# An antibody Fv against a gammaproteobacterial thioesterase

Our target was a thioesterase from Gammaproteobacteria: MPRVKINMPEEFLFTMEHPVRFSDLDYAKHLNSVAMVHILHEARLQFLASLGLTEANIFGLGMVVTDMAVDYRSQSFAKDVLVIEVGVSRFNKYGCDICFQITNSALDRVVCNAKQGVVFFDFDKHKIAAVPLAFKSLVGESDE

Our starting antibody was this Fv: VH: EVTLKESGPALVKPTQTLTLTCTFSGFSLSTPGVGVGWIRQPPGKALEWLANIYNNDREVYNPSLKNRLTISKDTSKNQVVLTMTNMDPVDTATYYCARSRHSAFGVWGQGTMVTVSS VL: DIQMTQSPSSLSASVGDRVTITCLASEDIAYDLAWYQQKPGKAPKLLIYAADNLQSGVPSRFSGSGSGTDYTLTISSLQPEDFATYYCQQSYDGTITFGGGTKVEIK

Modelled complex:
């Protein structure tokens, strides 16, 4: 039983591949747990780019990570290709969760479930702002 | 909307080769982490996996049947083809194709019944 | 070769009961296990993947748990529509093996 339970969204909106590199490994020749966090950061940026967005500009607001949970399920090795699926869930007034499911394509095995809690930030007013309705619409969220 | 549909002969004579085609829509077999598999079920019996093919061209076969199976894909036509040689009456079953993700089959075709008899 | 032993082979229960079905792998499969429901004359329906991930559209009364060699499907409050045969499936070694099935009958 995993100690951290992370519920995945009904749909993933973005998929990318990440070949595990020598620099991603630890002493035991397994994918480093900190390297996984770096991979999640890159995947979120590429997800935003696929929507025409950046962390600094989500319809005029910035996106800031406030929390993270990672549930490591199995190990990965050099030459493995990770498939990273990204989705969005758990909207509230000021934010949502960016959800990640990582699979080892060689074995078609879930390696990791993860989430990053995010809020939207108004740089001009230096404060947290409501989730843009345009962002909700873009990711298929019909409720405010 | 993701759909898959099996097509092929309903009746095959012993020793002949069975060829089944899975035609799918609503997804691409070029998408990372996506595969298509074949599973059969003899009447009243448990499910038996036959083979998978993935976006990266990896082919995986049931070891007890791999001498008899060939799986291939045509990504441009959204088709996966299974060939099974030397059919026998014990191979009588409903044959399903299904989309594979995360080591599981989330969307299945309706299945096609194949009867092997003289 | 990874063998999957599914138990019980059948069970009867009343609406509202908590039902558990067990799948035992012959070796550690590291969460690489799925659960399916199949009603007579229909294709199987995926319920759970990666041991405990609920498939989209599946009611929350279904849950998966376990690790290593021992995995469990739980129906927290059995409903009349849950009459079906349930299968587990491993894919840890790159090949796929289904369990023998568990038939759930409603009293």
């Amino acid at each position: 039983m995993p100690r951290v339970k992370i519920n995945m969204p009904e749909e993933f909106l973005f998929t990318m591949e990440h070949p595990v590199r020598f620099s991603d490994l630890d002493y035991a020749k397994h994918l480093n747990s900190v390297a996984m966090v770096h991979i999640l950061h890159e995947a979120r940026l590429q997800f935003l780019a696929s929507l025409g967005l950046t962390e600094a500009n989500i319809f005029g607001l910035g996106m800031v990570v406030t929390d993270m949970a990672v549930d490591y399920r199995s190990q990965s090795f050099a030459k493995d290709v990770l498939v990273i699926e990204v989705g969005v869930s758990r909207f509230n007034k000021y934010g949502c969760d960016i959800c990640f499911q990582i699979t080892n394509s060689a074995l078609d095995r879930v390696v990791c479930n993860a989430k990053q809690g995010v809020v939207f930030f108004d740089f001009d007013k230096h404060k947290i702002a409501a989730v843009p309705l345009a962002f909700k619409s873009l990711v298929g969220e019909s409720d405010e | 909307e993701v759909t898959l549909k099996e097509s092929g002969p309903a009746l095959v004579k012993p020793t002949q080769t069975l060829t089944l085609t899975c035609t799918f829509s609503g997804f691409s077999l070029s998408t990372p982490g996506v595969g298509v598999g074949w599973i059969r079920q003899p009447p009243g019996k448990a499910l038996e996996w036959l083979a998978n093919i993935y976006n990266n061209d990896r082919e995986v076969y049931n070891p007890s049947l791999k001498n008899r199976l060939t799986i291939s894909k045509d990504t441009s036509k959204n088709q996966v083809v299974l060939t099974m040689t030397n059919m026998d009456p014990v191979d009588t079953a409903t044959y399903y194709c299904a989309r594979s993700r995360h080591s599981a089959f989330g969307v299945w075709g309706q299945g096609t019944m194949v009867t092997v008899s003289s | 070769d990874i063998q999957m032993t599914q138990s019980p082979s059948s069970l009867s229960a009343s609406v509202g009961d908590r039902v558990t079905i067990t799948c035992l792998a012959s070796e550690d499969i590291a969460y690489d296990l799925a659960w399916y429901q199949q009603k007579p004359g229909k294709a199987p329906k995926l319920l759970i993947y990666a041991a405990d991930n609920l498939q989209s559209g599946v009611p929350s009364r279904f849950s998966g748990s376990g690790s290593g060699t021992d995995y469990t499907l739980t129906i927290s409050s059995l409903q009349p529509e849950d009459f079906a045969t349930y299968y587990c499936q491993q894919s840890y070694d790159g090949t796929i093996t289904f369990g023998g099935g568990t038939k759930v009958e409603i009293k």

I'll mark heavy- and light-chain residues with H: and L:, numbered sequentially along each chain; residues without a prefix belong to the target. Every structure and outcome here was computed rather than measured, so treat them as plausible but untested predictions.

Let's begin with the site, a mix of strands and loops. The heavy chain faced acidic Glu85 and Asp108, while the light chain met basic Lys5, Arg73 and Arg109. Each round modified the best design so far, which I'll call the parent sequence.

## CDR-L2 and the approach to Asp108

Round one tried L:p.Asp52Glu, at a CDR-L2 aspartate that formed salt bridges with Lys5 and Arg73. Predicted binding deteriorated sharply versus the parent sequence, and no reliable pose emerged. Since the charge was preserved, the extra length was probably the trouble.

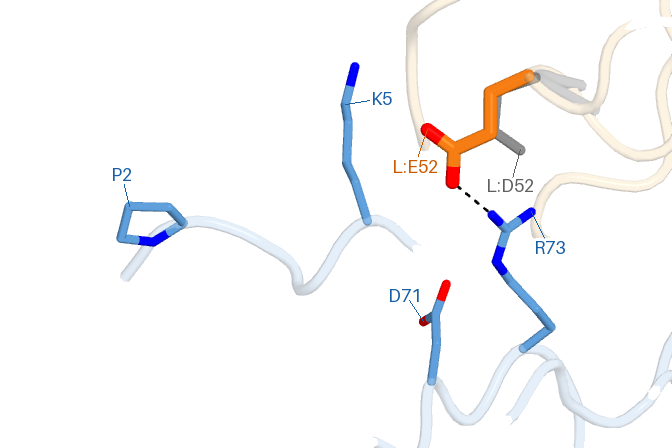
L:p.Asp52Glu, with the old side chain gray, the new one orange, and target residues including Lys5 and Arg73 blue. Dashes in these pictures mark polar contacts in a single prediction; the description keeps to bonds found in a majority of the models.

Round two brought H:p.Ser100Asp to CDR-H3, where the serine hydrogen-bonded to Asp108. Next to the parent sequence, this variant was predicted to bind far worse. Its placement was uncertain, but neighboring carboxylates would likely repel each other.

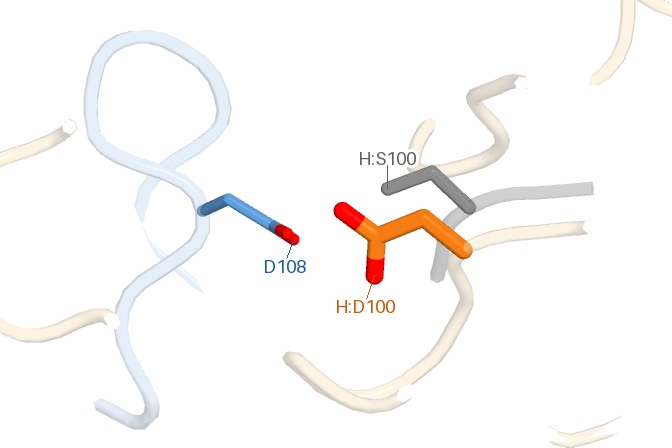
H:p.Ser100Asp beside Asp108.

In round three, L:p.Asn53Phe replaced a CDR-L2 asparagine that hydrogen-bonded to Asn113. Swapping it in gave a stronger predicted binder, and the new parent sequence. The ring lay against Met8 and Asn113, and L:Tyr31 and L:Asp52 reached Pro2. Burying more nonpolar surface plausibly outweighed the hydrogen bonds lost in CDR-H3.

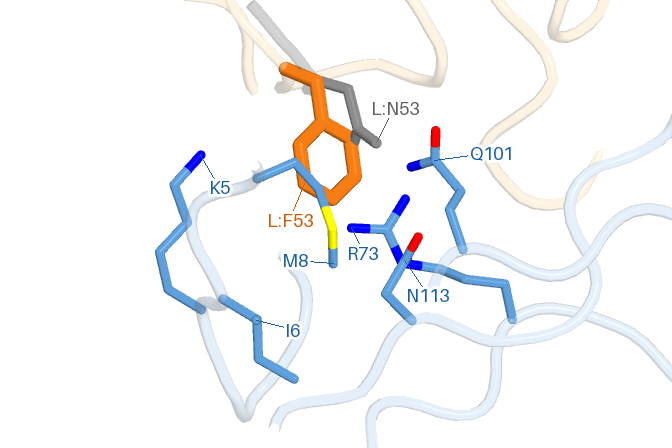
L:p.Asn53Phe among Met8, Arg73 and Asn113.

Round four, L:p.Phe53Ser, exchanged that ring beside Met8 and Asn113 for serine. Once it was introduced, the modelled interaction weakened greatly, leaving no trustworthy pose. Serine was perhaps too short to supply either phenylalanine's packing or asparagine's hydrogen bond.

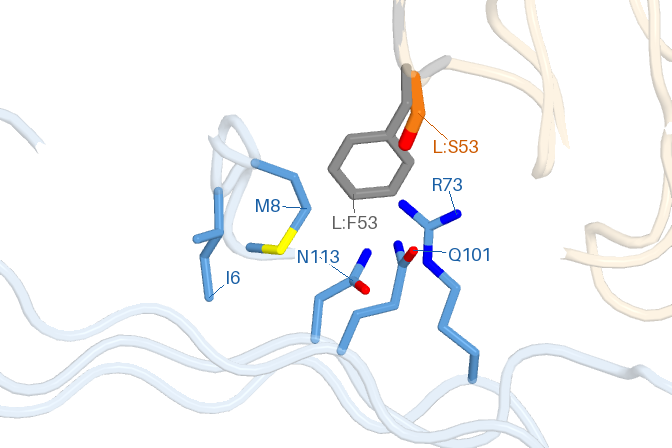
L:p.Phe53Ser near Ile6, Met8 and Asn113.

## Around Ala106 and Arg73

Round five tested H:p.Arg58Trp in CDR-H2. The arginine rested on Ala106 and hydrogen-bonded to the backbone there and at Ser105. Predicted binding held roughly steady, so the parent sequence stayed. Tryptophan covered Ala106 and Leu107, apparently an even trade of hydrogen bonding for packing.

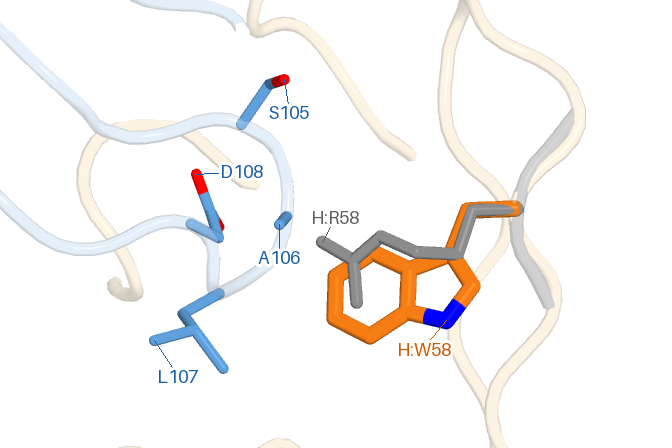
H:p.Arg58Trp alongside Ser105, Ala106 and Leu107.

Round six, L:p.Tyr31Gln, altered a CDR-L1 tyrosine lying against Pro2 and Arg73. Compared with the parent sequence, the variant bound far worse in the model. The complex could not be placed confidently; presumably glutamine lacked the flat face that suits proline and arginine.

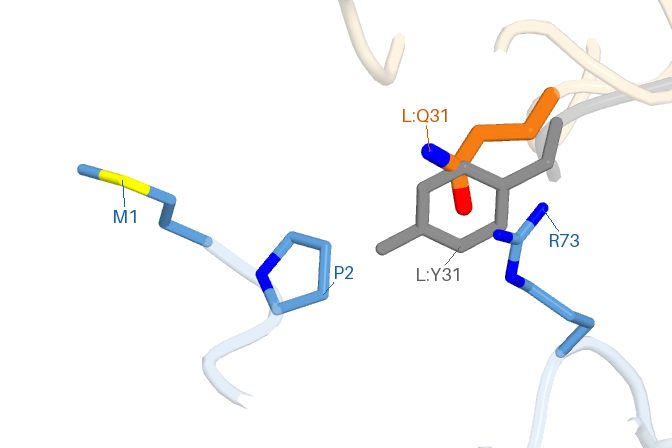
L:p.Tyr31Gln with Met1, Pro2 and Arg73.

## CDR-H3 and the light-chain aspartates

Round seven made the change H:p.Ser103Gly, where serine hydrogen-bonded to Asp108 through both backbone and side chain. With glycine swapped in, the antibody ended up a stronger predicted binder, and the change was kept. Its backbone bonds survived, and the backbone of H:His102 regained a bond to Asp108. Glycine's flexibility may have let the loop settle more comfortably.

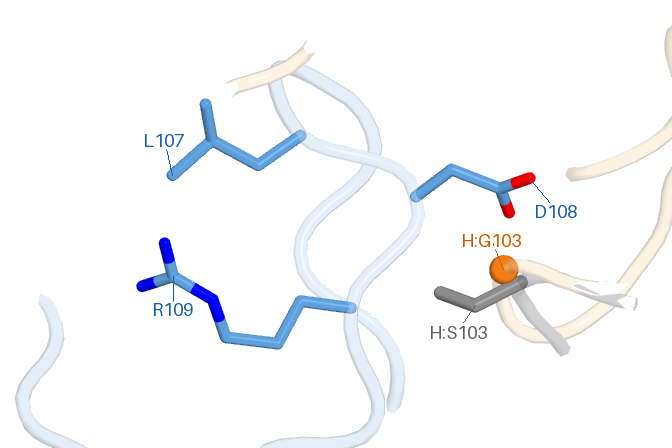
H:p.Ser103Gly beside Leu107, Asp108 and Arg109.

Round eight, L:p.Asp52Leu, returned to the aspartate bridging Lys5 and Arg73. Once leucine was in place, the computed interaction weakened drastically, with no dependable pose. Taken with the glutamate result, this suggested a need for both negative charge and short reach.

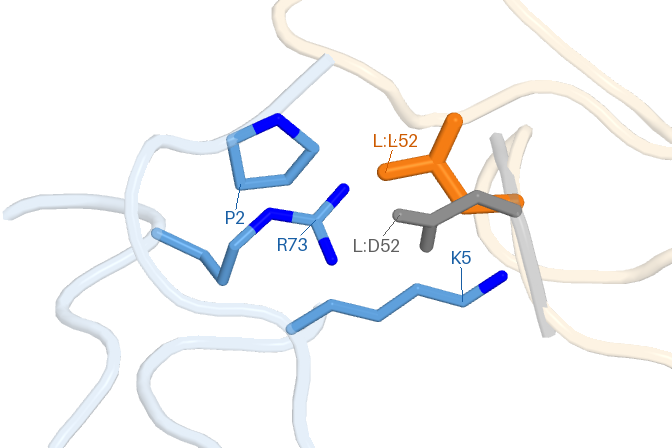
L:p.Asp52Leu near Pro2, Lys5 and Arg73.

Round nine applied L:p.Asp32Leu to a CDR-L1 aspartate that leaned on Arg109 and formed a salt bridge with it. Predicted binding fell far below that of the parent sequence. There was no convincing structure to inspect, so the cause could have been lost charge, awkward nonpolar bulk, or both.

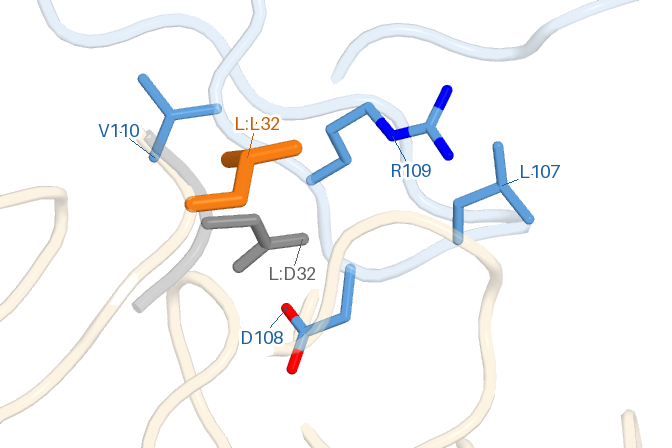
L:p.Asp32Leu with Asp108, Arg109 and Val110.

Round ten was H:p.His102Thr. The histidine hydrogen-bonded to Glu85, touched Val110 and held Asp108 through its backbone. Next to the parent sequence, the variant was expected to bind far worse. Threonine kept the Val110 and Asp108 contacts and met Gln101, but missed Glu85, while CDR-L2 lost Lys5 and Met8. Histidine may therefore have helped seat both chains.

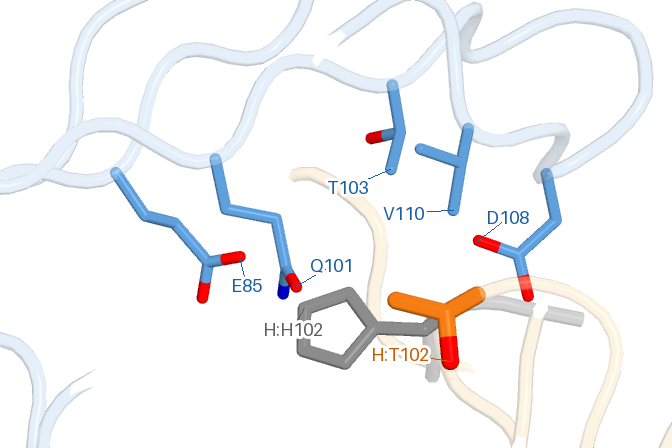
H:p.His102Thr among Glu85, Gln101, Asp108 and Val110.

Round eleven, H:p.Ser100Ala, revisited the serine whose hydroxyl bonded to Asp108. This swap produced a stronger binder in the model, which became the parent sequence. Alanine only grazed Asp108, but H:Tyr54 gained a hydrogen bond to it. A small, neutral residue perhaps left that carboxylate free for a better partner.

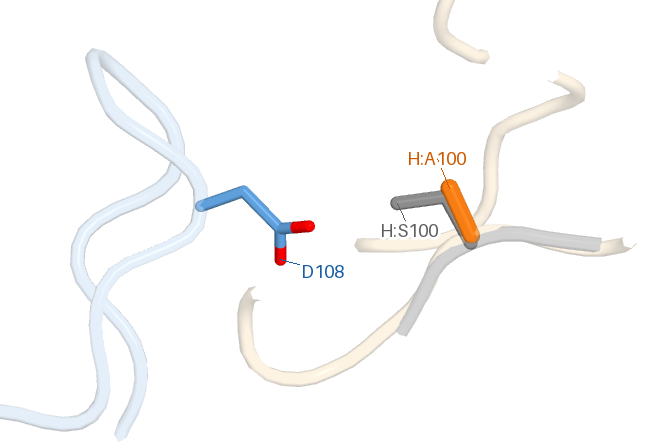
H:p.Ser100Ala next to Asp108.

## CDR-H2 and CDR-L1

Round twelve combined H:p.Asn55Tyr with L:p.Asp32Ala. The asparagine had no lasting target contact, and the aspartate paired with Arg109. Once both changes were introduced, the predicted interaction strengthened, and both were carried forward.

H:Tyr55 hydrogen-bonded to Glu17 and settled against it and Ser105. L:Ala32 scarcely reached Arg109, while framework L:Ser65 picked up Met1. Neither change was tested alone, so we can't divide the credit. Still, the salt bridge was dispensable in this combination, hinting that leucine's bulk had mattered in round nine.

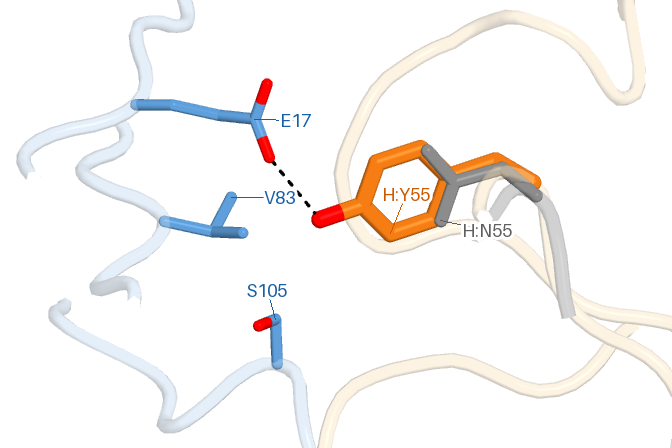
H:p.Asn55Tyr with Glu17, Val83 and Ser105.

Round thirteen tried L:p.Ala30Leu, where alanine just brushed Arg73 and Ser74. Computed binding stayed about level, and the parent sequence was retained. Leucine made fuller contact with Ser74, but a small polar residue probably offered it little hydrophobic reward.

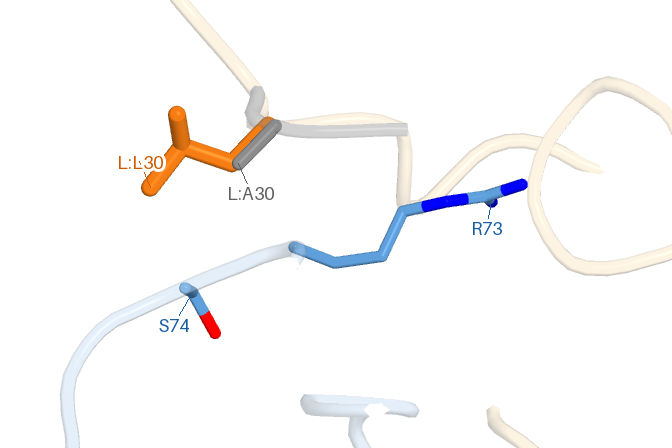
L:p.Ala30Leu beside Arg73 and Ser74.

## The surface around Gln101

Round fourteen paired H:p.His102Arg with L:p.Phe53Leu. The histidine contacted Glu85, Asp108 and Val110; the phenylalanine by now touched Met8, Arg73 and Asn113. Relative to the parent sequence, this variant was predicted to bind worse. H:Arg102 bonded to Gln101 instead of Glu85, L:Leu53 only skimmed the target, and L:Asp52 lost its salt bridge to Lys5. Either change could have been responsible.

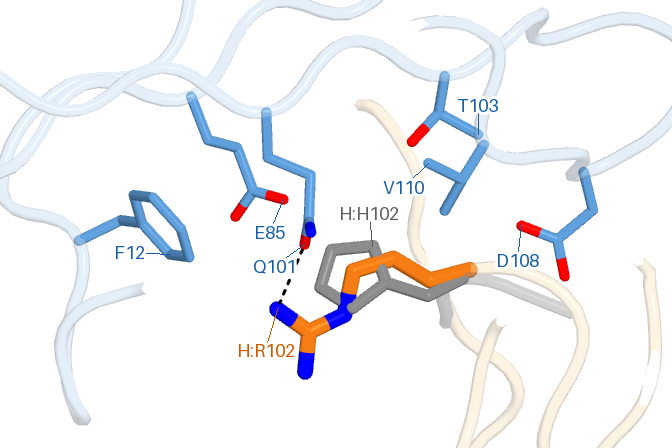
H:p.His102Arg among Glu85, Gln101 and Val110.

Round fifteen combined H:p.His102Arg with L:p.Phe53His, again replacing the histidine at Glu85 and the ring on Met8, Arg73 and Asn113. Swapping them in left a weaker predicted binder. This time H:Arg102 formed a salt bridge with Glu85 and reached Phe12, but L:His53 retained only Met8, and the Lys5 salt bridge disappeared again. A looser CDR-L2 may have outweighed the new contacts, though the changes were not separated.

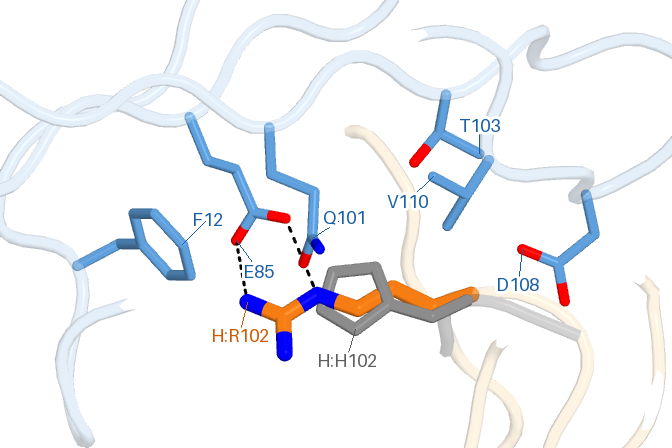
H:p.His102Arg with Phe12, Glu85 and Gln101.

Round sixteen joined L:p.Ala50Glu to L:p.Phe53Asp. The alanine touched Val110 and bonded to Arg73 through its backbone, near the phenylalanine's patch of Met8, Arg73 and Asn113. With both introduced, the modelled interaction weakened severely. Yet L:Glu50 formed a salt bridge with Arg73, as did L:Asp53 with Lys5. The ring's packing was gone, along with that of H:His102 on Val110 and L:Tyr49 on Gln101. The new ion pairs probably could not repay those losses and the cost of stripping water from the charges.

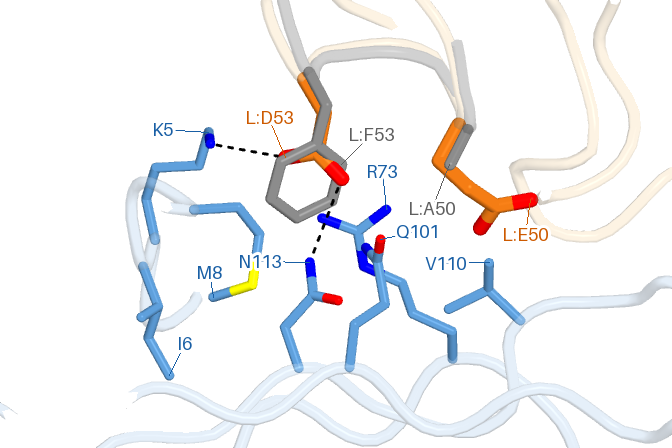
L:p.Phe53Asp and L:p.Ala50Glu among Lys5, Met8, Arg73, Val110 and Asn113.

## The whole interface

The best design overall came from round twelve: VH: EVTLKESGPALVKPTQTLTLTCTFSGFSLSTPGVGVGWIRQPPGKALEWLANIYYNDREVYNPSLKNRLTISKDTSKNQVVLTMTNMDPVDTATYYCARARHGAFGVWGQGTMVTVSS VL: DIQMTQSPSSLSASVGDRVTITCLASEDIAYALAWYQQKPGKAPKLLIYAADFLQSGVPSRFSGSGSGTDYTLTISSLQPEDFATYYCQQSYDGTITFGGGTKVEIK

It carried H:p.Asn55Tyr, H:p.Ser100Ala, H:p.Ser103Gly, L:p.Asp32Ala and L:p.Asn53Phe. Its interface was modelled with confidence, and its predicted binding was far better than the starting antibody's.

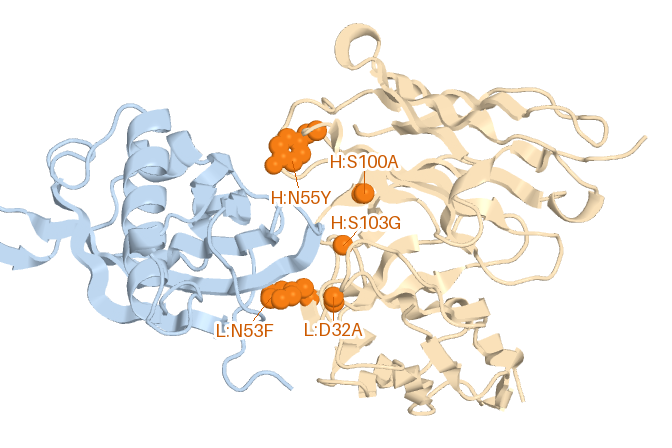
The final complex, with the target pale blue, the binder pale orange, and side chains that differ from the start as orange spheres.

So what did this target want? On the light chain, the predictions favored a short acid, L:Asp52, at Lys5 and Arg73, with aromatic rings nearby: L:Tyr31 against Pro2 and Arg73, and L:Phe53 against Met8, Arg73 and Asn113. On the heavy chain, they favored H:His102 at Glu85, and small, neutral H:Ala100 and H:Gly103 by Asp108, leaving the hydrogen bonding there to the backbone and H:Tyr54. H:Tyr55 and L:Ala32 were favored as a pair, while H:Arg58 and L:Ala30 each tolerated a bulky hydrophobic replacement.

The predictions argued against an acid at H:100, glutamate or leucine at L:52, leucine at L:32, and paired acids at L:50 and L:53. They also disfavored every variant that gave up L:Tyr31, L:Phe53 or H:His102, even when new salt bridges came in exchange.